Target, a bacterial HTH MarR-type domain-containing protein: MGPTKNLSYLIHHLAGVMGKQSDQVLQEQLGIGLSQYKILMVLEWNPRVQQKSIGDSLGQTEASISRQIKLLKAKGLLVSKTDPSNRRKHITAPTPLGMQITEAATDILRRSFDPDFASLGDDQLLQLTAGLQHLHRLTCKPGKPGACDHQLGL

Starting binder, a 64-residue minibinder: VADDFSGFSAEEAREVAERIRRRLERYYGGDPELVRRIRAIRENAKNPQDKLAQLVRLAKEYFL

Modelled complex:
Amino acid sequence: MGPTKNLSYLIHHLAGVMGKQSDQVLQEQLGIGLSQYKILMVLEWNPRVQQKSIGDSLGQTEASISRQIKLLKAKGLLVSKTDPSNRRKHITAPTPLGMQITEAATDILRRSFDPDFASLGDDQLLQLTAGLQHLHRLTCKPGKPGACDHQLGL
Amino acid sequence: VADDFSGFSAEEAREVAERIRRRLERYYGGDPELVRRIRAIRENAKNPQDKLAQLVRLAKEYFL
């Protein structure tokens, strides 16, 4: 099947290139990386999520997530307090500055890539999106490595 | 379950859900499919914590 010979390479390569470029532009403009942006978003949605679950979702060790959370706290982007329902646990959530930083990061990422996506025109962009959604449904099955049901641990 | 928000108060769940909804609409509100999915969540959610869980799943698709 001729169309499939190049598709796997393109998906892997684009994901890698966009990830590196996202990380670089966020570091340059905001002083946080792509991983730290994602950590902030997850904790905004569920301040009670376990660090191991964040690590599993992002493909990182719990130790790496713990270190990044400490850095984000030191920058004033996260704050922790004791969970009222379990004094041995902490609730960790973005500060107002942390939420401003995630909004700024989303703006930067959209400005960085939206013009490239828009250059396809509406029809081609819709077809590409639908194709990727179809492939995502076929590949992101329960129990498979990297499946969506195991990501973010929320 | 890792996406269980039953430990959130109703007020806390509403606040986080509304923040997620506003960000989704700010960045992707021109997508009619997103607007339809947000409306369906609002109309069909069983309680504020369920609404939050559904909006978080939607936000994963758009932001992560």

The site includes a target helix carrying M41, E44 and W45, the loop after it (N46 to V49), a helical stretch from M99 to R110, and the tail around L152. The binder meets it with its N-terminal loop and helices 1 and 3. All structures and binding effects here come from computation, not experiment. Each variant is compared with the baseline, the best design up to that point.

The outcome of E12Y with R19E is a large predicted loss in binding. In helix 1, E12 and R19 form salt bridges with target R48 and E44, and both are lost. The binder shifts to a different pose, with Y12 against target V79 and E19 near the like-charged target E103. Lost charge pairing is a plausible cause, though neither mutation is tested alone.

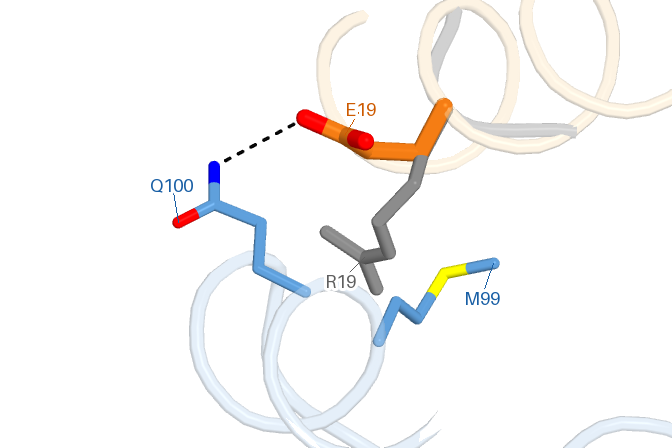
R19E near target M99 and Q100, with the old binder laid onto the new pose, the old side chain gray, the new one orange and target residues blue. In every panel, a dashed line is a polar contact in that particular model; some don't hold up in repeat predictions, and the text doesn't count them.

The short version for A2Y: no real change in predicted binding. In the N-terminal loop, alanine grazes target G153 and L154, while tyrosine grazes D149 and Q151. The ring finds no firm seat, and the binder's D3 and R19 lose their hold on target L154 and E44.

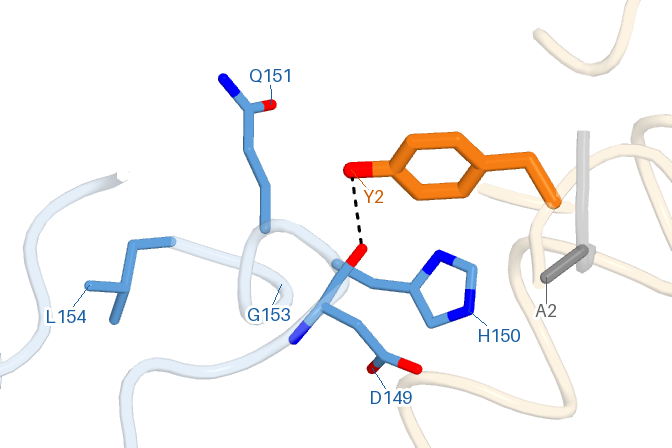
A2Y beside target D149, H150, Q151, G153 and L154.

Against the baseline, R23M with Y27R is predicted to bind far worse. In helix 1, R23 pairs with target E44 and E103, while Y27 lies on target T106 and D107. The variant has no reliable placement, so its contacts are unknown. Methionine cannot make the salt bridges, and R27 might repel target R110.

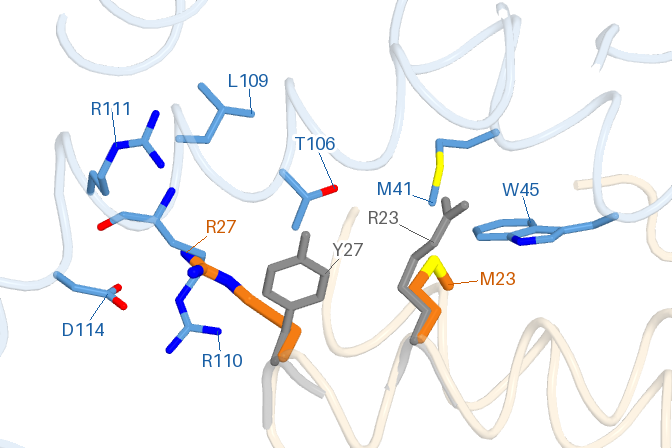
R23M and Y27R laid onto the baseline pose, near target M41, T106 and R110.

For R23E alone, the computed outcome is a large loss, again without a dependable pose. Besides its salt bridges, the arginine hydrogen-bonds to target T102 and rests on M41. Glutamate would put a negative charge between target E44 and E103, which suggests this position needs a positive one.

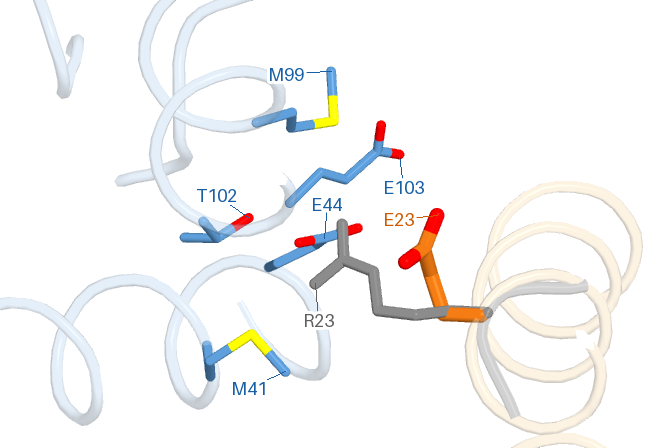
R23E laid onto the baseline pose, near target E44, T102 and E103.

In short, Y27L is predicted to bind better. Leucine gives up the tyrosine's hydrogen bonds to target E103 and D107, but keeps the packing on T106 and D107 and the backbone hydrogen bond to R110, and now packs on R110 too. The binder's R23 and R26 settle against target E103, although R19 loses its salt bridge. A compact nonpolar fit seems to matter more than the hydroxyl. Y27L joins the baseline.

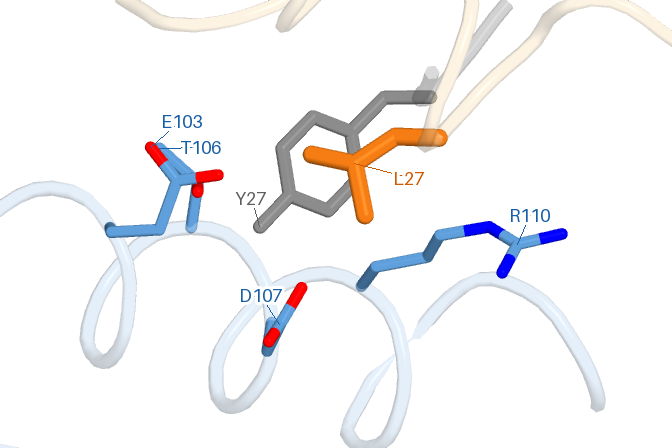
Y27L among target E103, T106, D107 and R110.

Relative to that baseline, K60A with E61Q is predicted to bind better. In helix 3, K60 lies on target W45 and L154, and alanine keeps only W45. E61 has no lasting contact, while glutamine brushes target G153. Removing charges beside this largely nonpolar patch may help, but the contacts explain little and neither mutation can take the credit alone. Both are carried forward.

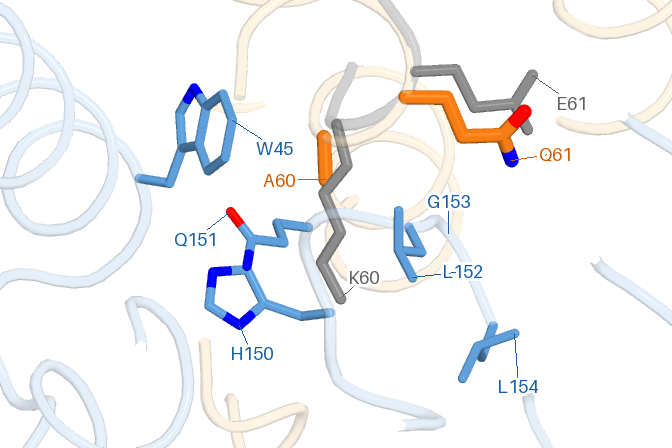
K60A and E61Q beside target W45 and the tail from H150 to L154.

The outcome of V56I is a predicted loss. This helix 3 valine sits on target W45, and isoleucine also reaches L154. Meanwhile the binder's R23 loses packing on target T102 and E103, as does R26 on E103. The extra bulk may nudge helix 1 out of its best position, despite new contacts elsewhere.

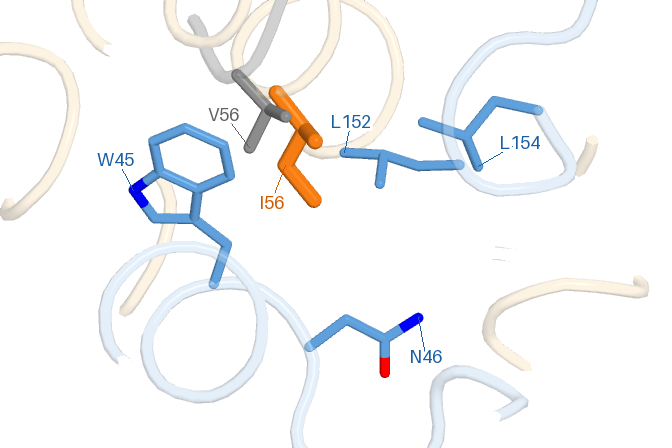
V56I near target W45, N46, L152 and L154.

The short version for R26I: predicted binding is much weaker. From helix 1, R26 forms salt bridges with target E103 and D107, whereas isoleucine makes no persistent contact. The binder's R23 and L27 also let go of target T102 and T106, respectively.

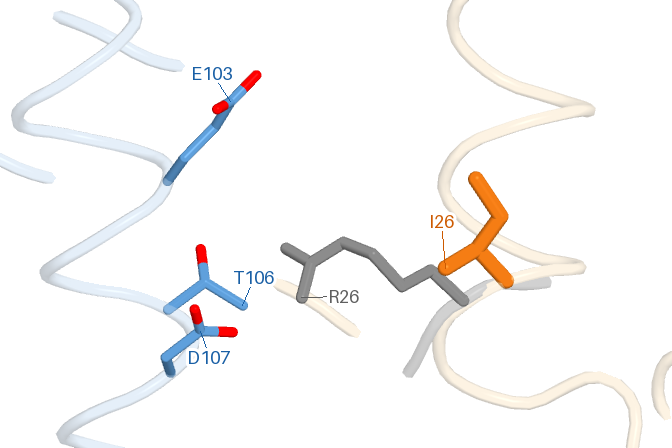
R26I facing target E103, T106 and D107.

R26Q also comes out far below the baseline in predicted binding, with no trustworthy pose. Glutamine can hydrogen-bond, but it is shorter than arginine and neutral, so polarity alone appears insufficient for the two target acids.

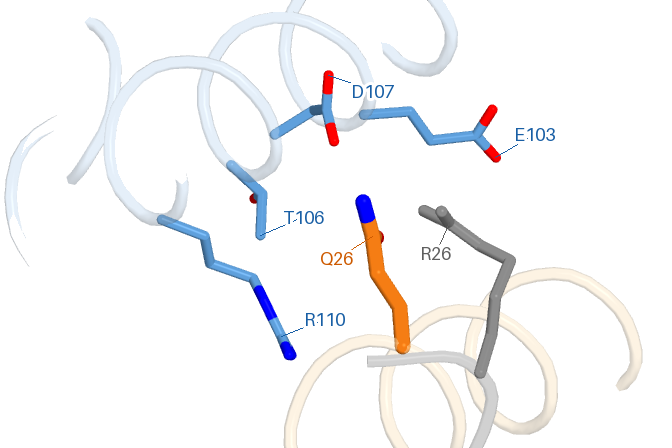
R26Q near target E103, T106, D107 and R110.

With R26L, the expected outcome is another large loss. Leucine fails to engage the target, and the binder's L27 loses its packing on target D107 and its hydrogen bond to R110. New packing at the binder's ends does not compensate. The replacements at position 26 all point to a need for a long, positive side chain.

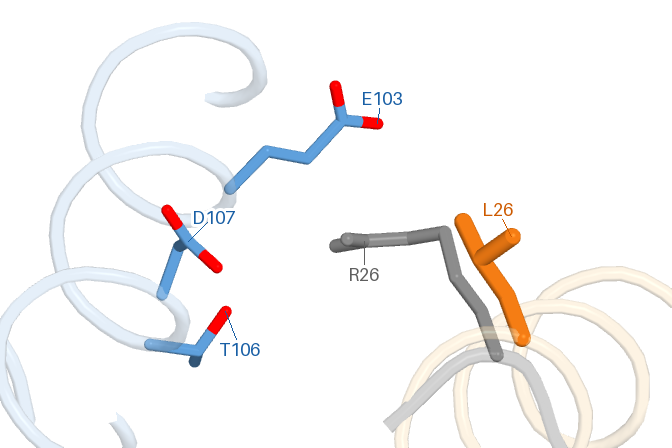
R26L facing target E103, T106 and D107.

In brief, F5Y with L27R is expected to bind far worse. The loop residue F5 rests on target N46, and L27 on T106, D107 and R110, but the variant cannot be placed with confidence. Arginine at 27 is again a suspect, given target R110, yet both times it comes with another mutation.

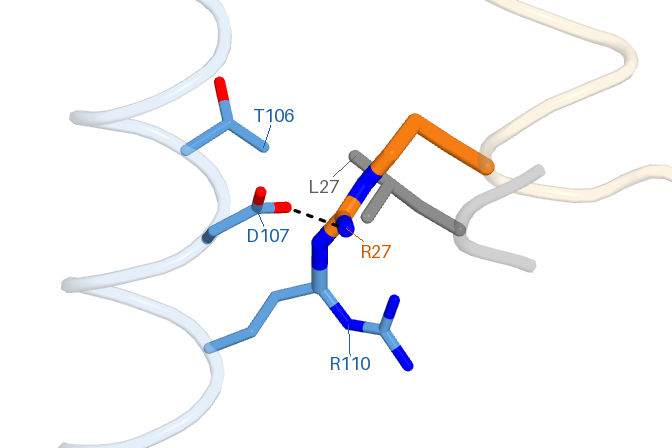
L27R near target T106, D107 and R110.

Compared with the baseline, A2I is predicted to bind better. Alanine here only skims target N46 and V49. Isoleucine nestles among V42, V49, S53, S57 and L152, and its backbone hydrogen-bonds to N46. The binder's V1 gains a backbone hydrogen bond to target S53, and F5 reaches target W45. A branched aliphatic side chain seems to fit a pocket that alanine underfills and the earlier tyrosine did not enter. A2I joins the baseline.

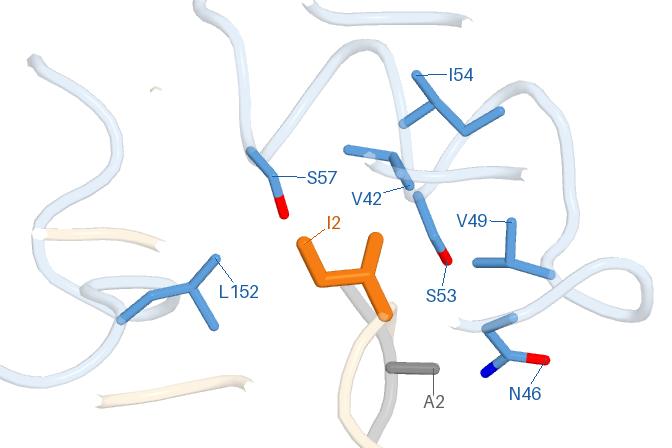
A2I among target V42, N46, V49, S53, S57 and L152.

The outcome of E12A with V16M is a large predicted loss, with no credible pose. Alanine cannot keep E12's salt bridge to target R48, and methionine may crowd target W45, on which V16 sits. Either helix 1 mutation could be responsible.

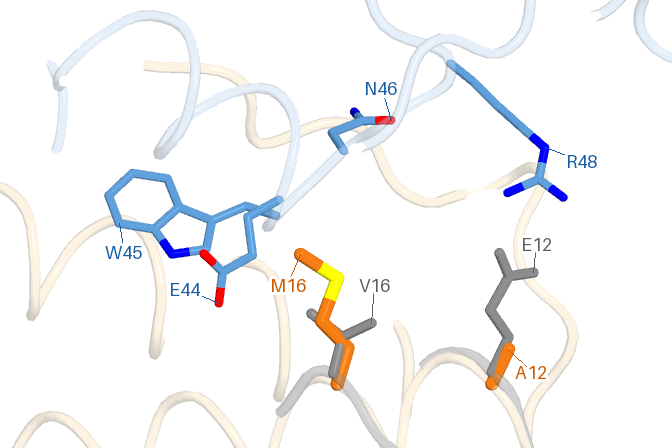
E12A and V16M laid onto the baseline pose, near target W45 and R48.

The short version for A59S: computed binding is far weaker. In helix 3, serine touches target W45 just as alanine does, but the binder's F63 loses that ring, and R23 and L27 lose packing on target T106 and D107. A hydroxyl may be poorly tolerated in this nonpolar spot, and serine also favors helices less than alanine does.

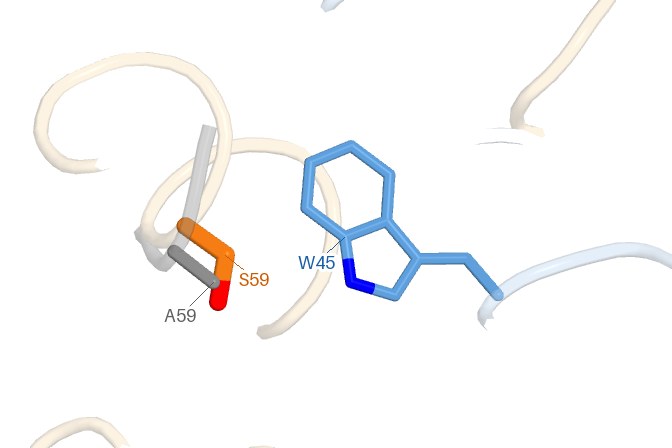
A59S against target W45.

Set against the baseline, I2L with L27G is predicted to bind far worse. L2 keeps the isoleucine's contacts and adds target I54. G27, with no side chain, only grazes target R110, and the binder's R23 loses its salt bridge to target E103. The contacts implicate glycine, which can also destabilize a helix, but neither mutation is isolated.

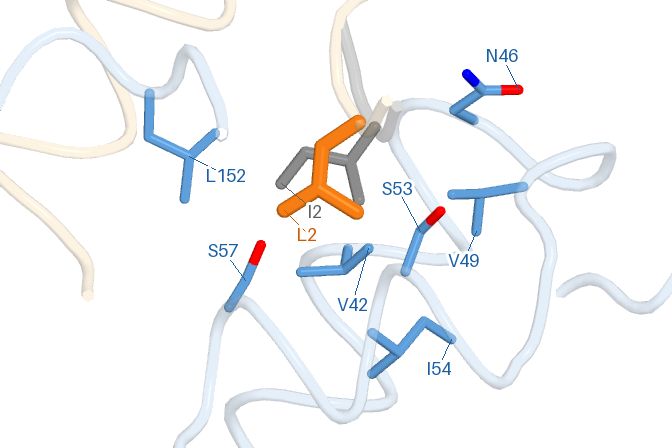
I2L among target V42, V49, S53, I54, S57 and L152.

For F8Q, the computed outcome is a loss. In the N-terminal loop, phenylalanine covers target N46, P47 and R48, whereas glutamine makes only glancing contact with the last two. Farther off, the binder's Q61 releases the target's tail. A flat ring probably suits this proline-containing loop better than a flexible amide.

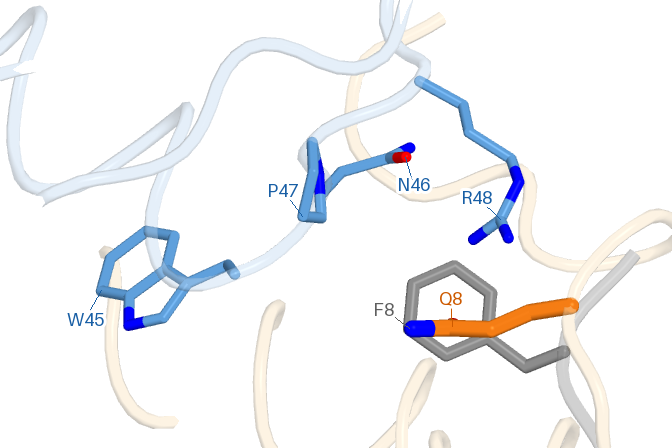
F8Q near target N46, P47 and R48.

The best design carries A2I, Y27L, K60A and E61Q. It has a confidently modelled interface and is predicted to bind far better than the start.

Final binder: VIDDFSGFSAEEAREVAERIRRRLERLYGGDPELVRRIRAIRENAKNPQDKLAQLVRLAAQYFL

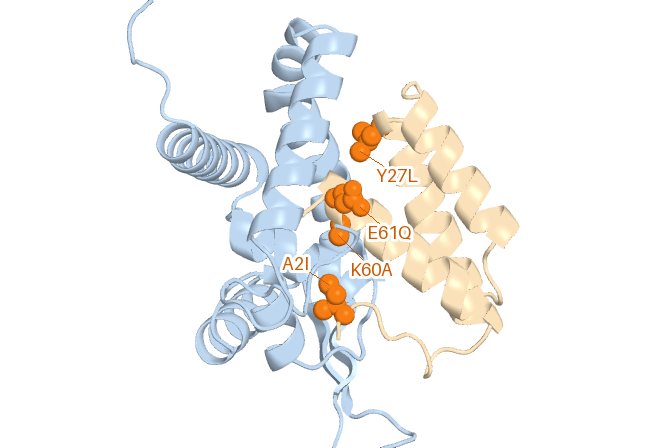
The final complex, with the target pale blue, the binder pale orange and side chains that differ from the start as orange spheres.

For this target, the predictions favor a nonpolar surface around its W45, supplied by the binder's F5, V16, I20, V56, A59, A60, F63 and L64. The fit looks tight, as added bulk at 56 and a hydroxyl at 59 both lower predicted binding. In the N-terminal loop, the predictions favor isoleucine at 2, in the pocket by target V42 and V49, and an aromatic ring at 8, over target P47. Alanine at 60 and glutamine at 61 are supported only as a pair.

Along helix 1, the predictions favor arginines at 23 and 26, facing target E44, E103 and D107, and leucine at 27, against target T106 and R110. E12 opposite target R48 and R19 beside target M99 are reasonable to keep, though they are only changed alongside other mutations. Arginine and glycine at 27 look risky, with the same caveat. The clearest things to avoid are an acid at 23 and a neutral residue at 26, where the binder meets the target's acidic patch.